The starting design is a 118-residue nanobody set against a helical face and nearby loops of the signal recognition particle 19 kDa protein from Thermoprotei. All structures and outcomes here are computed, so experiments might show something different.

Starting design: QVQLVESGGGLVQPGGSLRLSCAASGFTFSDYIMTWVRQAPGKGPEWIAVILRSGFIIRTDSTKGRFTISRDNAKNTLYLQMTSLKPEDTALYYCAKFDLRYGYYDYRGPGTQVTVSS

Target: MSRDYKGKKIVIYPQYIDSSIPRSRGRRIPRNIAIPKPRIEEIIEAAEELGLNPKYEESAYPKHWWIKGRIVVDKVGSKLNTLKLIAQKIKDLRK

Predicted complex (target, then binder):
Amino acid sequence: MSRDYKGKKIVIYPQYIDSSIPRSRGRRIPRNIAIPKPRIEEIIEAAEELGLNPKYEESAYPKHWWIKGRIVVDKVGSKLNTLKLIAQKIKDLRK
Amino acid sequence: QVQLVESGGGLVQPGGSLRLSCAASGFTFSDYIMTWVRQAPGKGPEWIAVILRSGFIIRTDSTKGRFTISRDNAKNTLYLQMTSLKPEDTALYYCAKFDLRYGYYDYRGPGTQVTVSS
Repeated sequence: MSRDYKGKKIVIYPQYIDSSIPRSRGRRIPRNIAIPKPRIEEIIEAAEELGLNPKYEESAYPKHWWIKGRIVVDKVGSKLNTLKLIAQKIKDLRK
Repeated sequence: QVQLVESGGGLVQPGGSLRLSCAASGFTFSDYIMTWVRQAPGKGPEWIAVILRSGFIIRTDSTKGRFTISRDNAKNTLYLQMTSLKPEDTALYYCAKFDLRYGYYDYRGPGTQVTVSS
């Protein structure tokens, strides 16, 4: 799904852009570009405002008080570039 | 000051429908992501549905499409339309306001009780 297709879509998990965890736990962008404890709501809002046509896919985990899962978005350049754009947009939404 | 007041709960038979309302005041309602959460006795809270500022909707799979969130920004009101209600839907239902500035839900209402009993 998130493989390097002809620039179509990528899958985003919140840990990919989470500055509160190390790369060994799943962060995929530099900590100073990432954002602490990003939420699914924020990723979707950011992707919507960036025009990336987000689609939410819920995890199979038990019920939670918070949204869990992953988001599929249109890719902008590389997967890394797309992750950075979303993280920066969330920073803007947070101020 | 922020207020969220839920209403529309009550006792209903299995298969029935209810429409919950959440009246908001003390903030610019249209600027906020809103969510419905439920909590059954002795259980942890469970998110049900979220509606973005644009009207984009996210719903939990666990309710199997039976519950639909909506908002009316002119009336500062959030809604949850519940259909095909089941005993396992018995819970306190409350709405919550997401603060994009801080990335968390910063206020919730006291909730409205939904009891589904055969």

Numbering runs sequentially along each chain, without an antibody scheme. The binder's CDR loops cover an acidic target helix bearing E41, E42, E45, E48 and E49, along with hydrophobic I44. Its framework lies against the target loop from K63 to I67. All mutations are in the binder, and each candidate is made from the running best, initially the starting design.

Problem: L100 in CDR3 grazes target E42, L93 and R94. Does the L100→G candidate hold the target more tightly?

Solution: Seemingly not; its predicted grip loosens sharply, and no reliable pose emerges. Since leucine's contacts are light, it may matter by shaping the loop, which glycine would make more flexible.

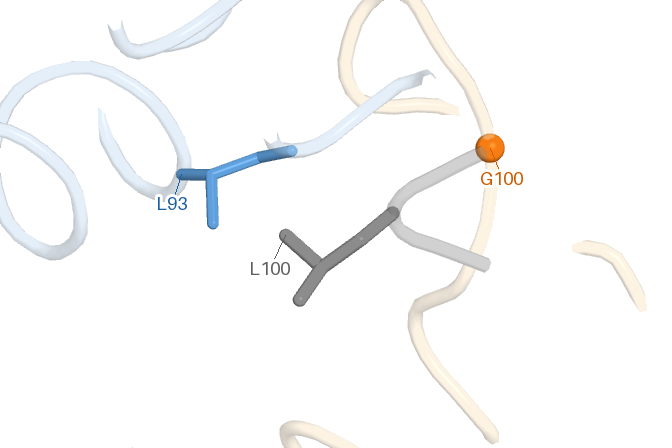
L100→G overlaid on the earlier pose near target L93, with the old side chain gray, the new residue orange and the target blue. Only one of the repeated predictions is pictured each time, with dashes for its possible hydrogen bonds; only those that persist from model to model count as bonds in the text.

Problem: S54 in CDR2 brushes target E48, and G103 in CDR3 brushes R39, E42 and R94. Do S54→K and G103→K improve binding, or are they a liability?

Solution: They are a predicted liability, leaving the pose uncertain. Lysines might suit an acidic surface, but these may lack room or meet the target's arginines. Neither can be blamed alone.

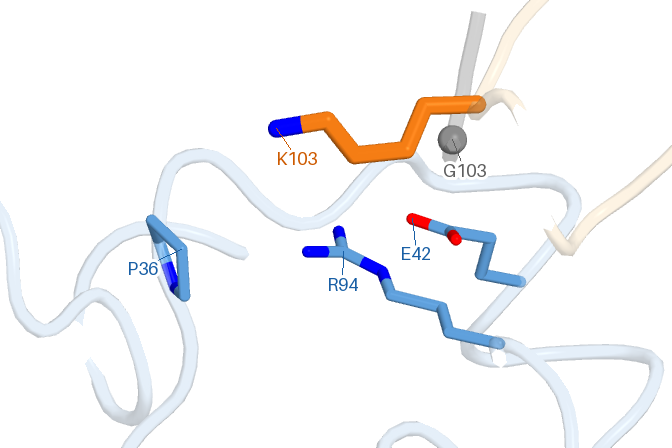
G103→K with target P36, E42 and R94.

Problem: I33 in CDR1 rests on target E41 and E45, and I58 in CDR2 on I44, Y56 and I67. How do I33→F and I58→L affect binding strength?

Solution: Computed binding strength decreases, with no dependable placement. Both positions stay hydrophobic, suggesting that shape matters at one or both.

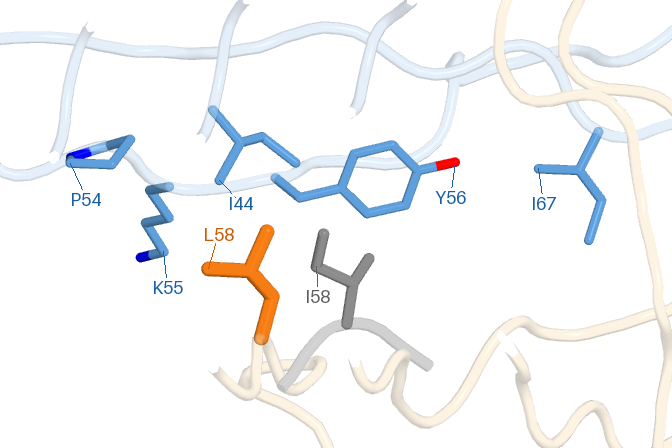
I58→L with target I44, P54, Y56 and I67.

Problem: F98 in CDR3 lies against target R39, E41 and E42. Does F98→G strengthen binding?

Solution: No, modelled binding gets much weaker, and the pose is unresolved. The ring probably covers the carbon stems of these charged side chains, which glycine cannot do.

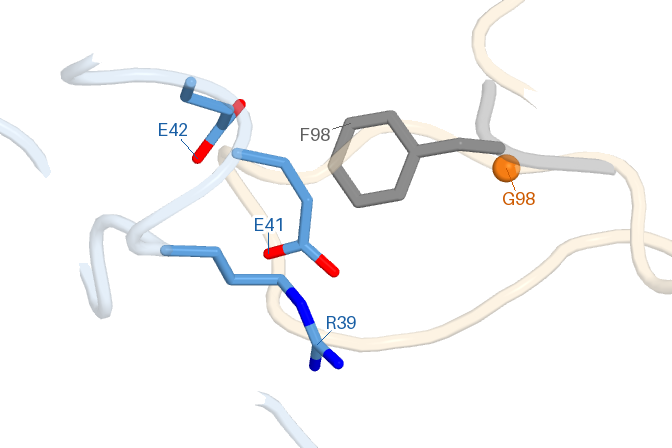
F98→G overlaid on the earlier pose, with target R39, E41 and E42.

Problem: F56 in CDR2 contacts target I44 and E48, while binder G103 skims R39, E42 and R94. Does the candidate with F56→L and G103→P hold on more tightly?

Solution: Seemingly not; its expected grip is far looser, and it cannot be placed reliably. Leucine offers less surface and proline restricts the backbone, but this pair does not separate their effects.

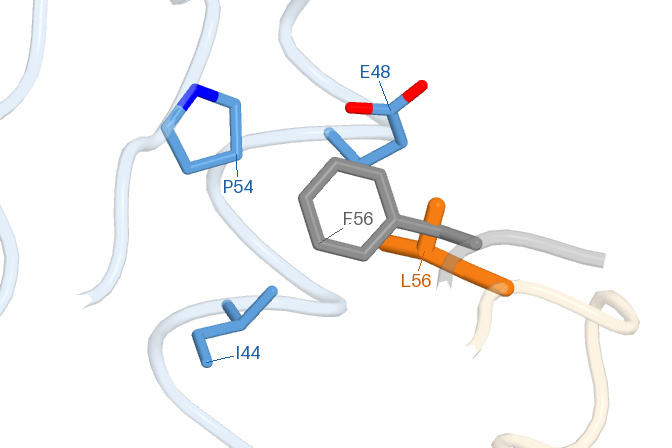
F56→L with target I44, E48 and P54.

Problem: Binder I58 sits against target I44, Y56 and I67, and binder F98 against R39, E41 and E42. Do I58→W and F98→N help binding, or are they a liability?

Solution: They are a large predicted liability, with no trustworthy pose. Tryptophan may crowd the hydrophobic patch, and small, polar asparagine may fail to replace the ring's packing.

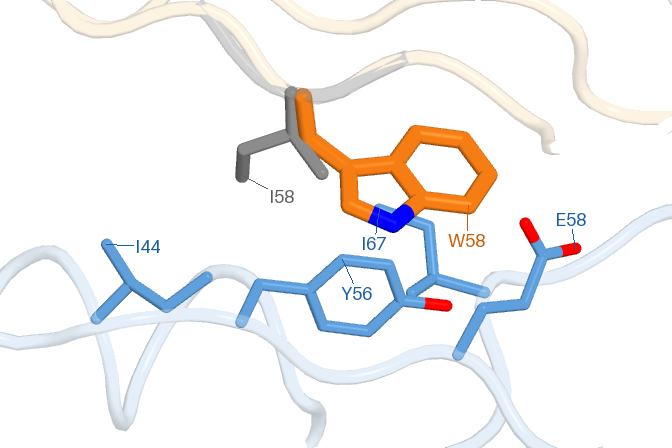
I58→W overlaid on the earlier pose, with target I44, Y56, E58 and I67.

Problem: Binder L100 lightly touches target E42, L93 and R94. What is the impact of L100→E?

Solution: Computed binding strength falls steeply, and the placement is unclear. Target glutamates could repel the new charge, although the glycine result suggests that losing leucine is itself costly.

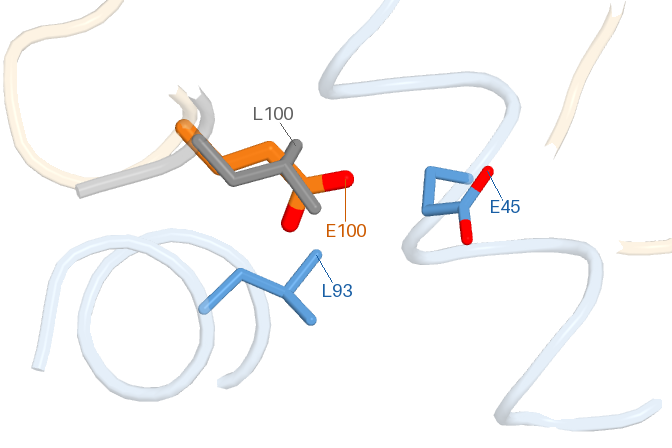
L100→E overlaid on the earlier pose, with target E45 and L93.

Problem: Y104 in CDR3 just reaches target R39. Does Y104→E strengthen binding?

Solution: Yes, predicted binding strengthens, and this candidate becomes the running best. E104 makes no lasting target contact. Longer-range attraction to target R39 is possible, but the contacts do not explain the gain.

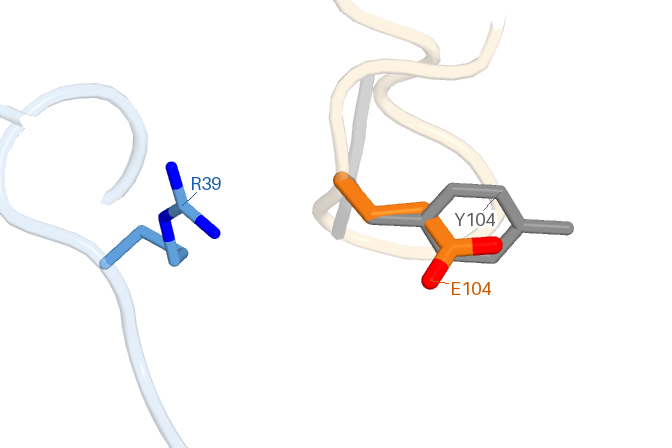
Y104→E with target R39.

Problem: Binder G103 makes glancing contact with target R39, E42 and R94. Does the G103→W candidate hold on more tightly?

Solution: Seemingly not; its modelled grip loosens greatly, without a settled pose. Together with the lysine and proline candidates, this suggests that the position needs glycine's small size or backbone freedom.

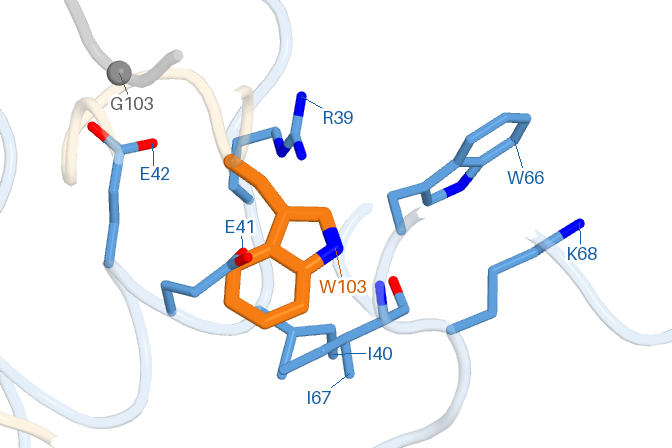
G103→W overlaid on the earlier pose, with target residues including R39, E41, W66 and I67.

Problem: Binder F56 leans on target I44 and E48, and binder F98 on R39, E41 and E42. Are F56→I and F98→W an improvement or a liability?

Solution: They are a predicted liability. I56 keeps only target E48, and W98 keeps R39 and E42 but loses E41. Binder V37 gains contact with target W65, while binder W47 loses its hydrogen bond to the W66 backbone and binder R53 its salt bridge to E49. The altered shapes may shift the whole interface.

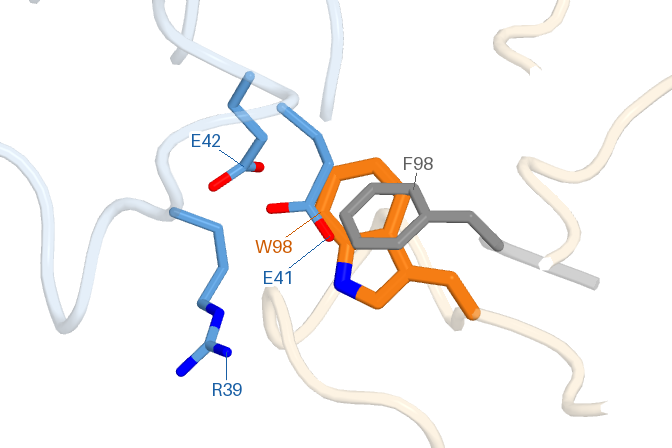
F98→W with target R39, E41 and E42.

Problem: Y102 in CDR3 has no persistent contact with the target. How does Y102→R affect binding strength?

Solution: Computed binding strength increases, and Y102→R joins Y104→E in the running best. R102 also lacks a regular partner, so contacts offer no explanation. Its positive charge might complement the acidic helix from a distance.

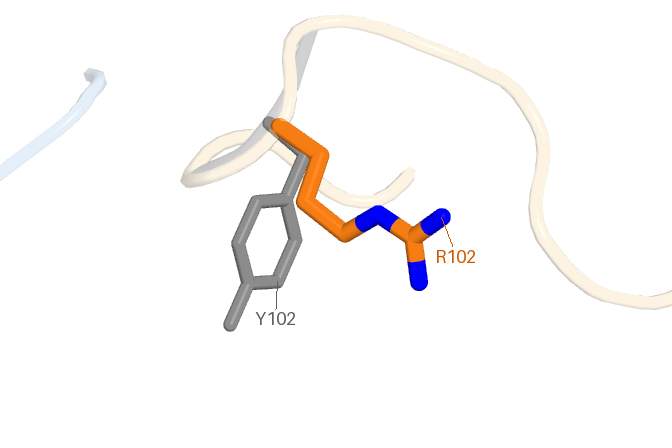
Y102→R, with no target residue close enough to draw.

Problem: Y32 in CDR1 makes no consistent target contact, while L52 in CDR2 rests on target I44 and E45. Do Y32→H and L52→M strengthen binding?

Solution: Yes, modelled binding strengthens, and both enter the running best. H32 likewise has no stable contact, M52 lies against target E41 and I44, and binder S54 gains a hydrogen bond to E48. Flexible methionine may let CDR2 settle better on the helix, though the credit cannot be assigned to either mutation.

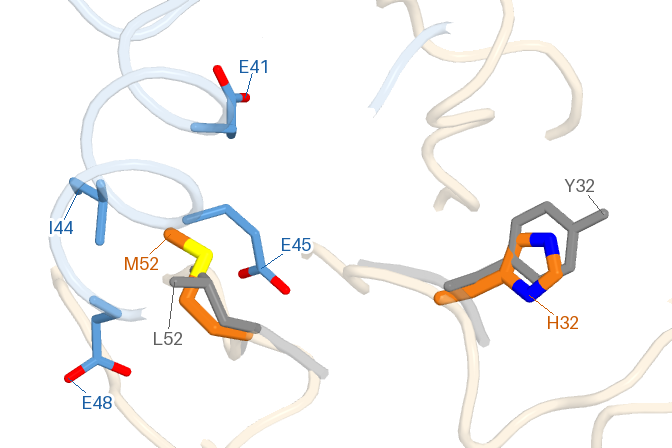
L52→M and Y32→H with target E41, I44, E45 and E48.

Problem: R53 in CDR2 lies along target E45 and forms salt bridges with E45 and E49. Does the R53→E candidate hold on more tightly?

Solution: Seemingly not; its predicted grip is much weaker, and no convincing pose remains. Reversing the charge probably turns two attractions into repulsions.

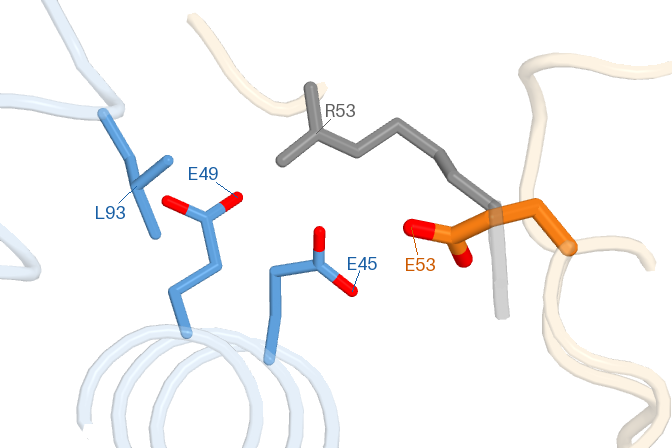
R53→E with target E45, E49 and L93.

Problem: In CDR3, R101 contacts target R94 and K95, while Y105 touches and hydrogen-bonds to target E41. Do R101→Q and Y105→V improve binding, or are they a liability?

Solution: They are a severe computed liability, with the pose in doubt. Valine cannot supply tyrosine's hydrogen bond, and glutamine has less reach than arginine. Either loss could be responsible.

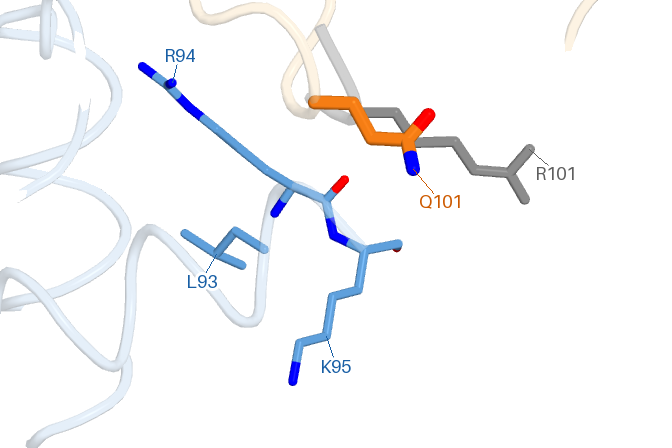
R101→Q overlaid on the earlier pose, with target L93, R94 and K95.

Problem: Binder F56 now touches target I44, E48 and P54. What is the impact of F56→L alone?

Solution: Predicted binding strength is essentially unaffected, and the running best keeps F56. Leucine touches only target E48, so the ring's other contacts appear dispensable here. This points toward G103→P as the trouble in the earlier pair, although the surrounding design has since changed.

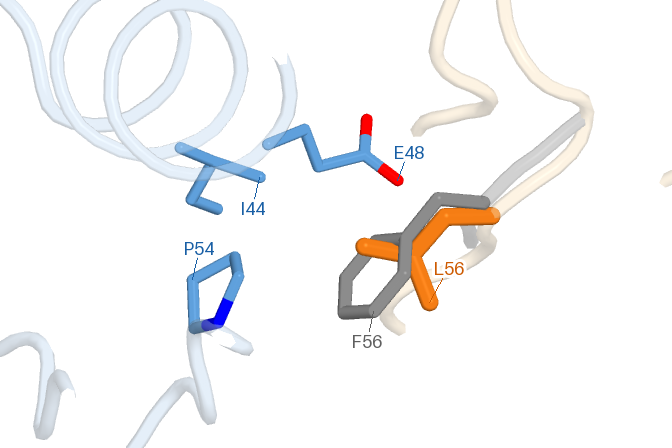
F56→L with target I44, E48 and P54.

Problem: Binder Y105 rests against target E41 and hydrogen-bonds to it. Does Y105→E strengthen binding?

Solution: No, expected binding gets far weaker, with no reliable placement. Glutamate removes the ring and probably brings a like charge toward target E41. The valine candidate is also consistent with a need for tyrosine here.

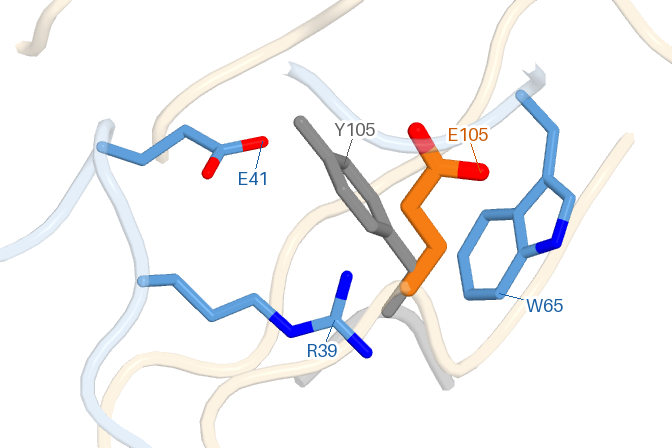
Y105→E overlaid on the earlier pose, with target R39, E41 and W65.

The overall best design carries Y32→H, L52→M, Y102→R and Y104→E. It is predicted to bind far better than the start, with a confidently modelled interface.

Final design: QVQLVESGGGLVQPGGSLRLSCAASGFTFSDHIMTWVRQAPGKGPEWIAVIMRSGFIIRTDSTKGRFTISRDNAKNTLYLQMTSLKPEDTALYYCAKFDLRRGEYDYRGPGTQVTVSS

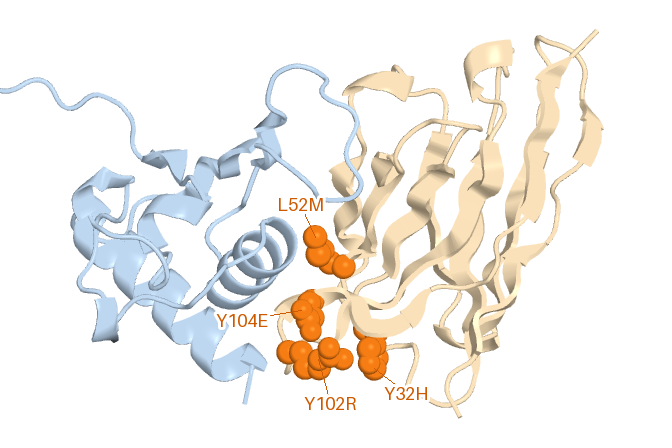
The final complex, with the target pale blue, the binder pale orange and side chains that differ from the start as orange spheres.

The predictions favor a binder that meets the acidic helix with both charge and close packing. That means positive R53 facing target E45 and E49, a phenyl ring at 98 across R39, E41 and E42, and hydrogen bonds from Y105 to E41 and S54 to E48. Hydrophobic M52 and I58 cover target I44, while binder position 56 accepts phenylalanine or leucine. Framework P45 and W47, never varied, form backbone hydrogen bonds with target W65 and H64.

In CDR3, the predictions also favor leucine at 100, glycine at 103 and, less certainly, arginine at 101. They leave room for change at the edges of the interface, preferring arginine at 102 and glutamate at 104. They argue against glutamate at 53, 100 or 105, glycine at 98 or 100, and bulk at 103.